# Shaping a minibinder against FlgN

A lysine on one of FlgN's helices stands out at this site: set among leucines and other nonpolar residues, it hydrogen-bonds to the backbone of the starting minibinder. The target is FlgN from Gammaproteobacteria, and the binder has 66 residues and three helices. All structures and binding outcomes here are predictions, with no laboratory measurement behind them.

Target sequence: MIPLAPLLTQIKENLEQLSEVLLRERTALATATPDDILQLASEKKTLLDNIDAANAKRQSMLIKFGILDAKNPSDEDFFKWLDKQPNLDEVKGLVSECNGLLDRCKRENNTNAQILATLQKRNKEMFEMLQGHNRKNKVYTSSGGTRPISSKHTLGRA

Starting binder: SKTPEEKEAEREEIQRGLLAFLLTSPPIPKDELYPILLMVARREFPNAEQIEKRKAAERFVFLVSL

Computed backbone of the complex, before any changes:
Amino acid sequence: MIPLAPLLTQIKENLEQLSEVLLRERTALATATPDDILQLASEKKTLLDNIDAANAKRQSMLIKFGILDAKNPSDEDFFKWLDKQPNLDEVKGLVSECNGLLDRCKRENNTNAQILATLQKRNKEMFEMLQGHNRKNKVYTSSGGTRPISSKHTLGRA
Amino acid sequence: SKTPEEKEAEREEIQRGLLAFLLTSPPIPKDELYPILLMVARREFPNAEQIEKRKAAERFVFLVSL
Repeated sequence: MIPLAPLLTQIKENLEQLSEVLLRERTALATATPDDILQLASEKKTLLDNIDAANAKRQSMLIKFGILDAKNPSDEDFFKWLDKQPNLDEVKGLVSECNGLLDRCKRENNTNAQILATLQKRNKEMFEMLQGHNRKNKVYTSSGGTRPISSKHTLGRA
Repeated sequence: SKTPEEKEAEREEIQRGLLAFLLTSPPIPKDELYPILLMVARREFPNAEQIEKRKAAERFVFLVSL
């Protein structure tokens, strides 16, 4: 029997933790708490590295047992092989759960990217408002400004 | 000749600077994020090791990309 279930369980558990990290990242972005954003970026990278490592082990195992071609291993070929298996209901369930969790994590990450973009726009608007306020104060304290240096243009060759 | 602790502190300082830049910049397209952050790291931390600048910039790719 191919021990796929432990690897898929490991991937599932890391995806569940990633979903939790993404929710905490959303709060950290919404409240602009830099130390939390940095910590959560580190946690996110660690979980993604763990998922990649477990997925690489899954592919290597499937190649070793002759299920995937070493020259062109693909998840689609794994899913087709799995659909043909009569007695792997646990593995099929884990694959379905992992795919659903991955889709959820992608949506949650896209939401966080939008929150970051919103924060970036609000920070830019705040900076521009402060520049406008400073310009108004300078206008009141600048009573005529400098005369432009006027120079006669010589007609030059182009 | 930097200790592992000194290298980690350098990377954290760069990461903190990159986050400050990112939070005060306009939104950056995903395919431009790493090159722009690396450019900022080189400009703001000219004496830091090149590997630490790359590692710090790479950390933020996963902030907006999955």

Each design is made from, and compared with, the best one so far, called the reference. Substitutions are always in the binder, and the residues they contact belong to FlgN.

## Design 1

Q: Leu19, in binder helix 1, rests against FlgN's Pro34, Ile37 and Leu38. Loop residue Pro27 meets target Ala117, Gln120 and Lys121, while Lys30 in helix 2 has no lasting contact. What do Leu19→Glu, Pro27→Arg and Lys30→Arg do?

A: Predicted affinity falls sharply, and no reliable pose emerges. A charge on a nonpolar patch and the loss of a rigid proline are both plausible causes.

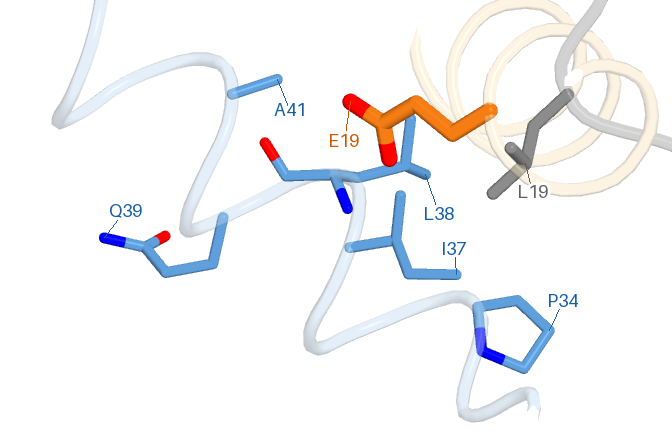
Leu19→Glu overlaid on the reference pose near target Pro34, Ile37 and Leu38, with the old side chain gray, the new one orange and target residues blue. Dashes in these pictures mark polar contacts in a single prediction; the discussion ignores those that don't recur across predictions.

## Design 2

Q: Pro26, in the loop after helix 1, grazes FlgN's Gln120, and Phe60 in helix 3 leans on target Leu38. How do Pro26→Gly and Phe60→Val fare?

A: The design scores far below the reference, and its placement is uncertain. Loosening the loop while shrinking a hydrophobic contact may be more than this version of the interface can absorb.

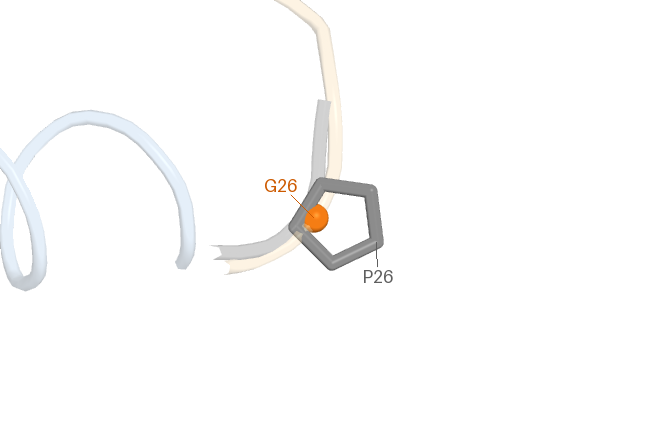
Pro26→Gly overlaid on the reference pose, with no target residue near enough to draw.

## Design 3

Q: Leu19 covers FlgN's Pro34 patch. Leu63 in helix 3 touches target Glu25 and Leu116 and bonds through its backbone to Lys44. The terminal Leu66 meets target Leu48, Cys105, Lys106 and Asn109. What follows from Leu19→Met, Leu63→Val and Leu66→His?

A: There is a large decrease in predicted affinity, with no dependable pose. Three packing leucines change shape or polarity together, so the loss cannot be pinned on any one.

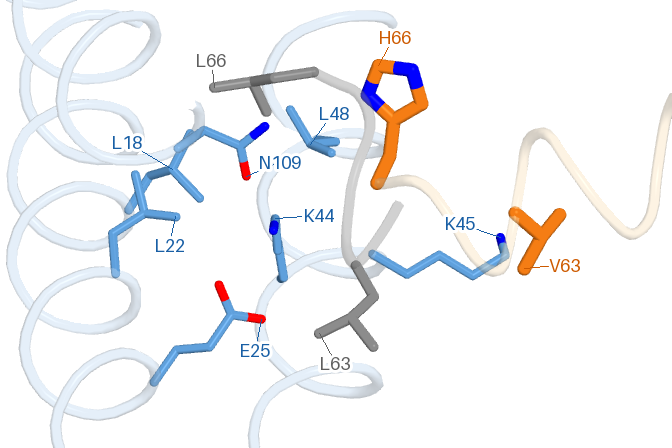
Leu63→Val and Leu66→His overlaid on the reference pose, with target residues including Glu25, Lys44, Leu48 and Asn109.

## Design 4

Q: Phe62 in helix 3 lies against FlgN's Lys45 and Leu48, its backbone bonded to Lys44, while Pro26 brushes target Gln120. What happens with Pro26→Gly and Phe62→Ala?

A: Predicted affinity falls. The new contacts are uncertain, but removing the aromatic ring may give up packing that nothing here replaces.

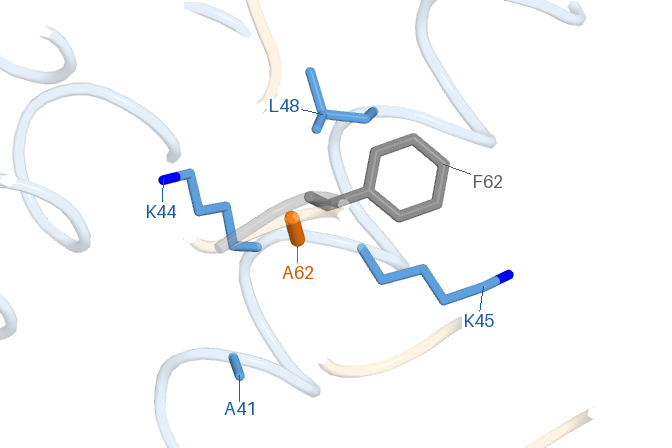
Phe62→Ala beside target Ala41, Lys44, Lys45 and Leu48.

## Design 5

Q: Arg59 in helix 3 sits over FlgN's Ala41 and Ser42. Leu19 covers the target's Pro34 patch, and Leu63 meets its Glu25, Lys44 and Leu116. How do Leu19→Phe, Arg59→Asn and Leu63→Trp compare?

A: This design scores far below the reference and cannot be placed reliably. The bulky rings may crowd spaces that suit leucine, and asparagine offers little nonpolar surface.

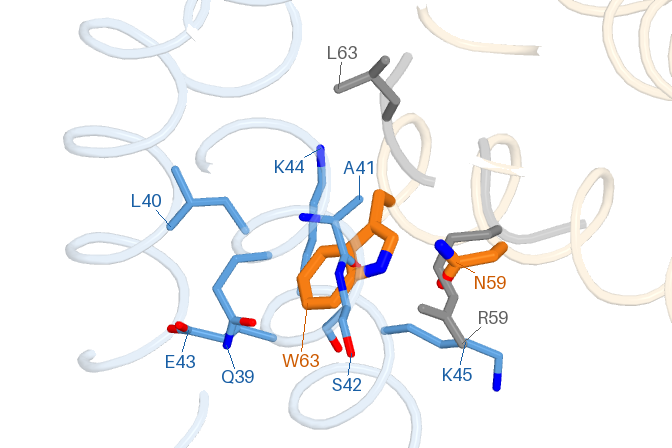
Leu63→Trp and Arg59→Asn overlaid on the reference pose, beside target residues Gln39 through Lys45.

## Design 6

Q: Pro26 skims FlgN's Gln120, Arg59 covers its Ala41 and Ser42, and Phe62 engages its Lys44, Lys45 and Leu48. What comes of Pro26→Gly, Arg59→Ile and Phe62→Ala?

A: Predicted affinity rises sharply, and all three substitutions pass into the new reference. Gly26 forms a backbone hydrogen bond to target Gln120. Ile59 keeps arginine's contacts and adds target Lys45, while Ala62 retains the backbone bond to Lys44 and nestles against both lysines. Elsewhere, binder Leu66 gains target Leu18, and binder Arg16 eases off target Leu38.

Only Arg59→Ile separates this from design 4, so it makes the difference in this background. Isoleucine probably supplies compact packing while removing a positive charge near the target's lysines.

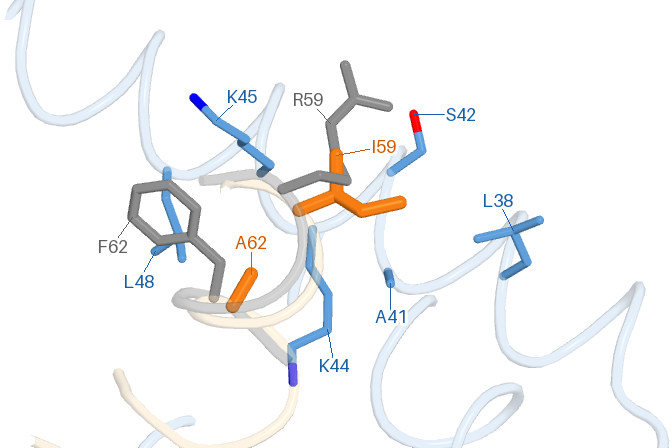
Phe62→Ala and Arg59→Ile with target Leu38, Ala41, Ser42, Lys44, Lys45 and Leu48.

## Design 7

Q: In binder helix 1, Phe21 has no regular partner on FlgN, and Leu22 bonds through its backbone to target Gln120. What is the effect of Phe21→Gln and Leu22→Gln?

A: Predicted affinity decreases greatly, leaving no trustworthy pose. Glutamine could make the same backbone bond, so the contacts do not explain this. The nonpolar side chains may support the binder's own fold.

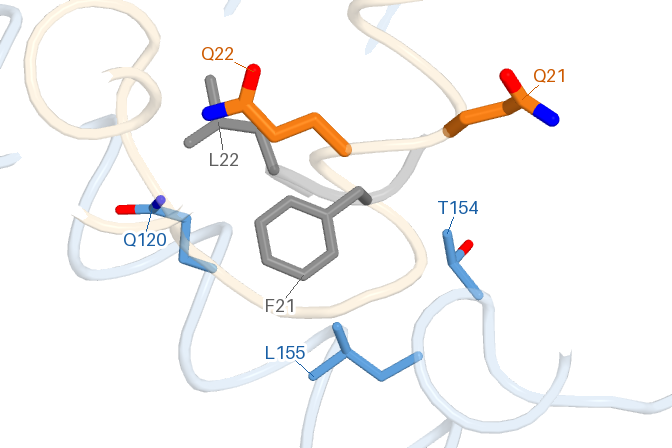
Phe21→Gln and Leu22→Gln overlaid on the reference pose near target Gln120, Thr154 and Leu155.

## Design 8

Q: Ile59 touches FlgN's Ala41, Ser42 and Lys45, whereas Phe21 lacks a consistent contact. Where do Phe21→Met and Ile59→Leu land?

A: Although both stay nonpolar, the design scores far below the reference, with its pose unresolved. Isoleucine's branching, the Phe21 ring or both may matter.

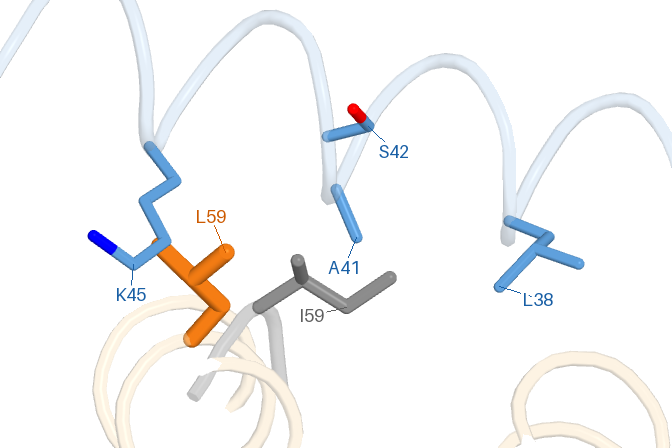
Ile59→Leu overlaid on the reference pose near target Leu38, Ala41, Ser42 and Lys45.

## Design 9

Q: Arg16 in helix 1 just reaches FlgN's Leu38, Phe60 rests on that same leucine, and Ile59 spans target Ala41, Ser42 and Lys45. What do Arg16→Tyr, Ile59→His and Phe60→Glu bring?

A: They bring a steep fall in predicted affinity and no reliable placement. More polar side chains at 59 and 60 probably weaken the nonpolar face of helix 3, though the tyrosine may contribute too.

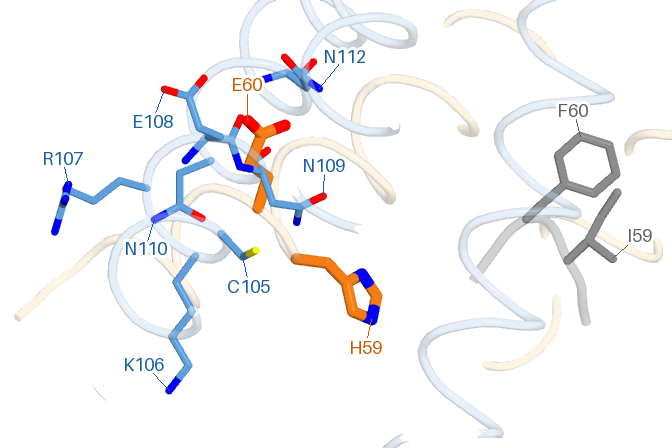
Ile59→His and Phe60→Glu overlaid on the reference pose, with target residues including Cys105, Lys106 and Asn109.

## Design 10

Q: Glu58 in helix 3 makes glancing contact with FlgN's Lys45, and Phe60 lies on target Leu38. How do Glu58→Asp and Phe60→Val fare?

A: Predicted affinity increases, and this design becomes the reference. Asp58 settles against target Lys45, while Val60 only grazes Leu38. Binder Ala62 loses its packing against Lys44 but keeps the hydrogen bond, and Leu66 leaves target Leu48.

The shorter acid may place its charge better beside the lysine, though neither substitution is tested alone. Val60 also appears in design 2, so that loss does not rule valine out in other backgrounds.

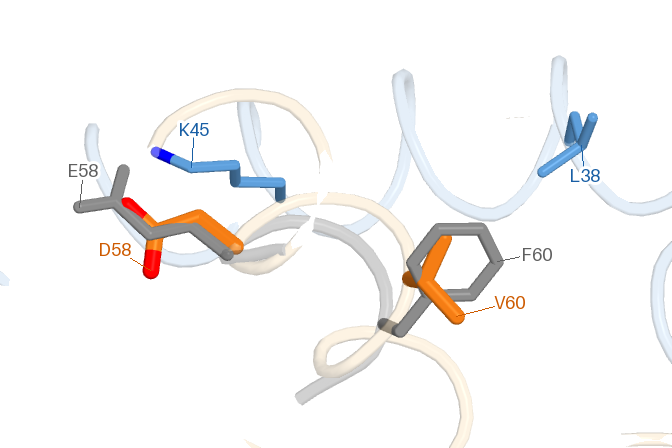
Glu58→Asp and Phe60→Val with target Leu38 and Lys45.

## Design 11

Q: Leu19 contacts FlgN's Pro34, Ile37 and Leu38. Leu23, also in helix 1, bonds through its backbone to target Asn123, and Asp58 adjoins target Lys45. What happens with Leu19→Ile, Leu23→Arg and Asp58→Lys?

A: The result scores far below the reference and has no clear pose. Repulsion between Lys58 and target Lys45 is one likely cost, and the helix 1 changes may add others.

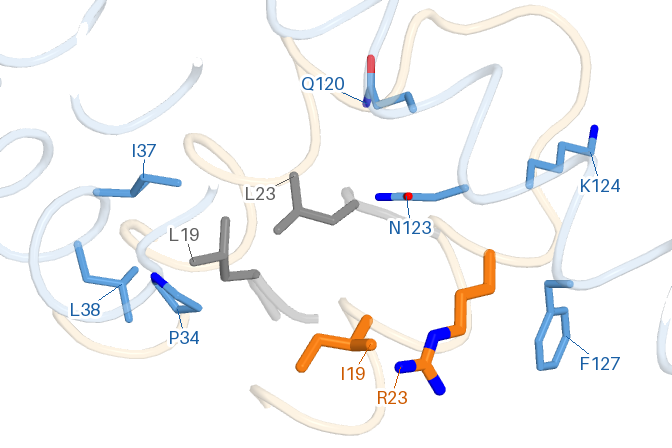
Leu19→Ile and Leu23→Arg overlaid on the reference pose, with target residues including Pro34, Ile37, Asn123 and Lys124.

## Design 12

Q: In the current reference, Leu63 fits against FlgN's Ile37 and Ala41, its backbone bonded to Lys44, while Asp58 meets target Lys45. What follows from Asp58→Glu and Leu63→Ile?

A: Predicted affinity falls steeply. The pose shifts, Glu58 loses steady contact, and Ile63 keeps the backbone bond but presses on target Ala41 and Lys44. Binder Ile59 leaves Ala41 and Ser42, and Leu19 leaves Pro34. Leu23 now reaches target Pro34 and Ile37, and Ser25 bonds to Gln120, apparently without making up the loss. Small changes in length and branching seem enough to unseat helix 3.

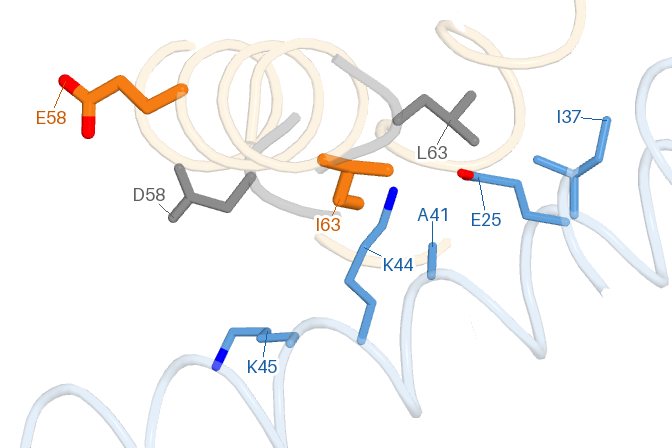
Leu63→Ile and Asp58→Glu with target Glu25, Ile37, Ala41, Lys44 and Lys45.

## Design 13

Q: Neither Arg43 in binder helix 2 nor Glu49 in the following loop has a lasting contact with FlgN. What do Arg43→Lys and Glu49→Asp do?

A: Predicted affinity is essentially unchanged, and the reference stays. The new residues also stay clear of the target and preserve charge, which probably explains the tolerance.

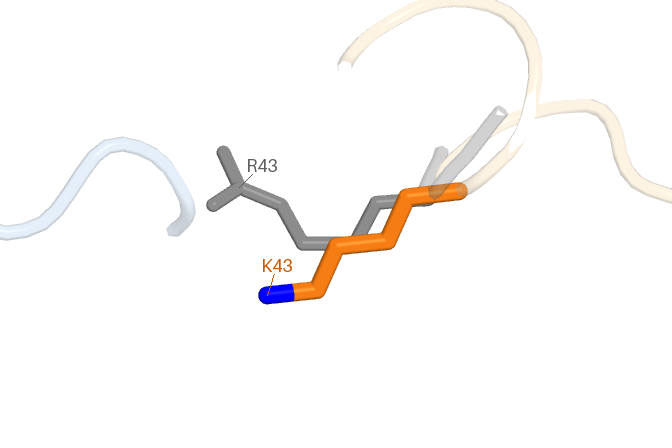
Arg43→Lys, with no target residue close enough to show.

## Design 14

Q: Arg11 in helix 1 has no regular target partner. Asp58 touches FlgN's Lys45, and Leu63 its Ile37, Ala41 and Lys44. How do Arg11→Lys, Asp58→Glu and Leu63→Ile compare?

A: This combination scores far below the reference, without a dependable pose. The pair shared with design 12 is the likely cause, and Lys11 does not rescue it.

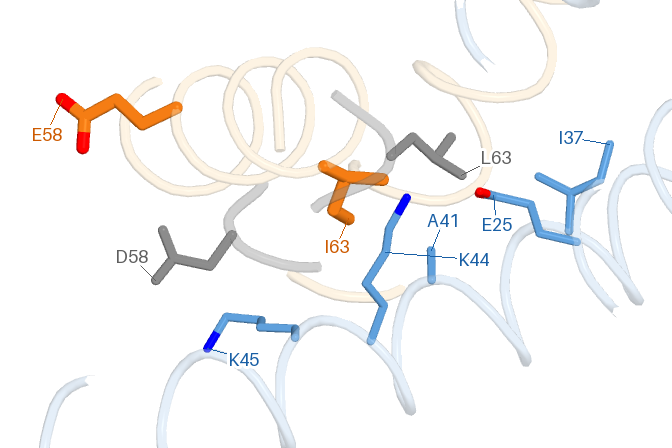
Leu63→Ile and Asp58→Glu among target Glu25, Ile37, Ala41, Lys44 and Lys45.

## Design 15

Q: Asp58 lies beside FlgN's Lys45, and Leu63 beside its Ile37, Ala41 and Lys44. What comes of Asp58→Trp and Leu63→Phe?

A: Predicted affinity decreases sharply, and the new contacts cannot be read with confidence. Losing the acid may forfeit attraction to the lysine, and either ring could crowd the interface.

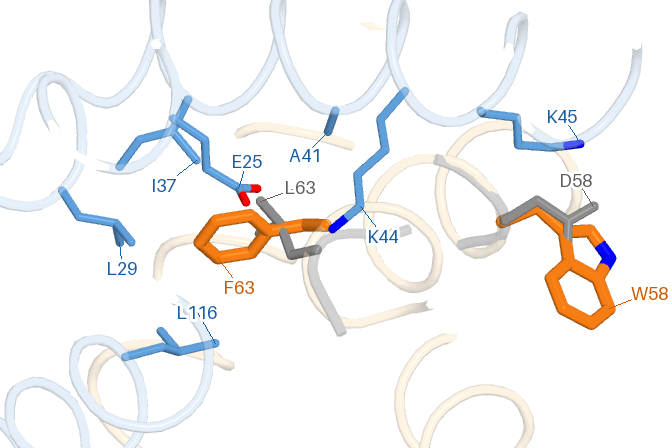
Leu63→Phe and Asp58→Trp overlaid on the reference pose, with target residues including Ile37, Ala41, Lys44 and Lys45.

## Design 16

Q: Leu19 covers FlgN's Pro34, Ile37 and Leu38, and Ser65 in the binder's tail makes a backbone hydrogen bond to target Asn109. What is the effect of Leu19→Phe and Ser65→Thr?

A: A large fall in predicted affinity follows. In a shifted pose, Phe19 keeps Ile37 and Leu38 but misses Pro34, Thr65 loses the bond, and binder Leu63 parts from Ile37. The larger ring may displace the binder, although the tail substitution could also be responsible.

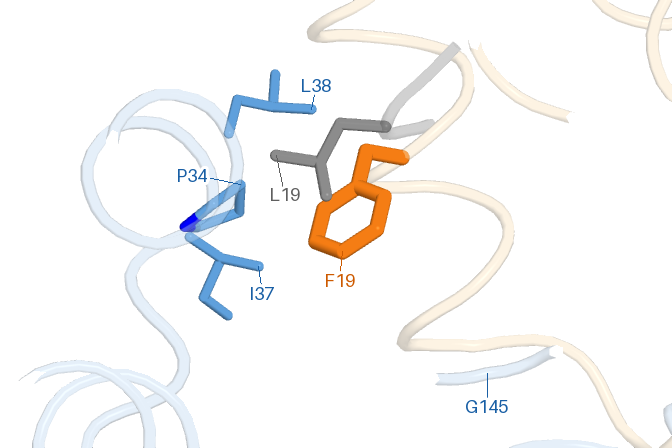
Leu19→Phe with target Pro34, Ile37, Leu38 and Gly145.

## Design 17

Q: Binder Leu22 and Leu23 make backbone hydrogen bonds to FlgN's Gln120 and Asn123, respectively. Where do Leu22→Ile and Leu23→Ile land?

A: The design scores far below the reference. Ile22 keeps its bond as the binder shifts, but Ile23 merely rests against Asn123. Branching close to the backbone may distort the end of helix 1.

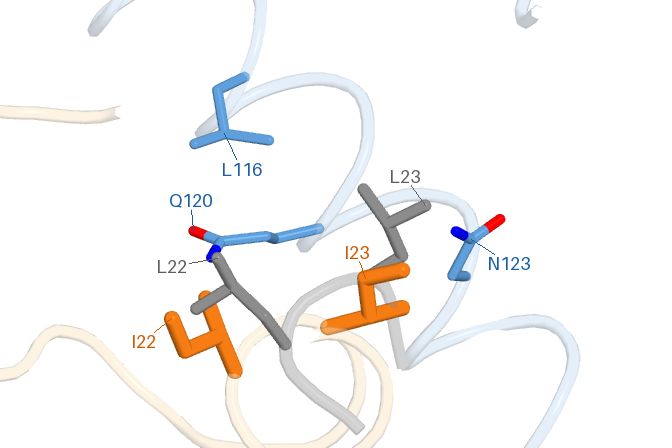
Leu23→Ile and Leu22→Ile with target Leu116, Gln120 and Asn123.

## What FlgN wants from a binder

Design 10 is the best overall, scoring far above the start with a confidently modelled interface. It carries Pro26→Gly, Glu58→Asp, Arg59→Ile, Phe60→Val and Phe62→Ala.

Final binder: SKTPEEKEAEREEIQRGLLAFLLTSGPIPKDELYPILLMVARREFPNAEQIEKRKAADIVVALVSL

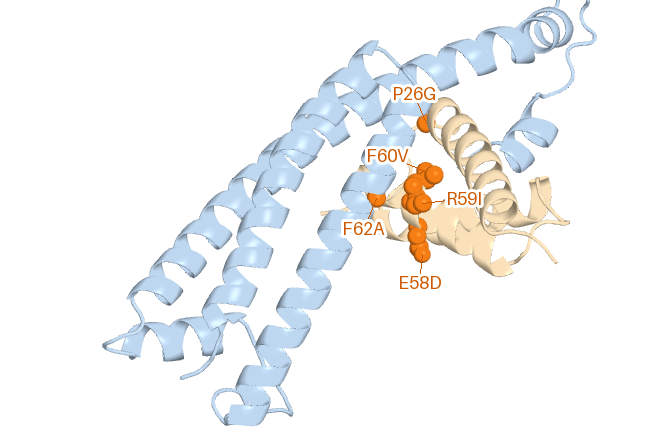
The whole final complex, with FlgN pale blue, the binder pale orange and side chains that differ from the start as orange spheres.

On binder helix 3, the predictions favor compact side chains. The clearest case is isoleucine at 59, over target Ala41 and Ser42. With it come aspartate at 58 beside target Lys45, alanine at 62, and leucine at 63 against target Ile37 and Ala41. The backbones of 62 and 63 hold FlgN's Lys44, and in this setting neither 60 nor 62 needs an aromatic ring.

On helix 1, they favor leucine at 19 for the target's Pro34, Ile37 and Leu38 patch, and leucines at 22 and 23, whose backbones bond to target Gln120 and Asn123. The binder's Gly26 adds a bond to Gln120, Pro27 rests alongside, and Ser65 and Leu66 hold the tail near target Asn109 and Cys105.

The predictions disfavor positive charge at 58 or 59, polar replacements for the nonpolar residues at 19 and 21 to 23, and aromatic or differently branched substitutes for the leucines at 19 and 63. These cautions are inferences from substitutions made in groups, but together they suggest that this site responds to side-chain shape as well as hydrophobicity.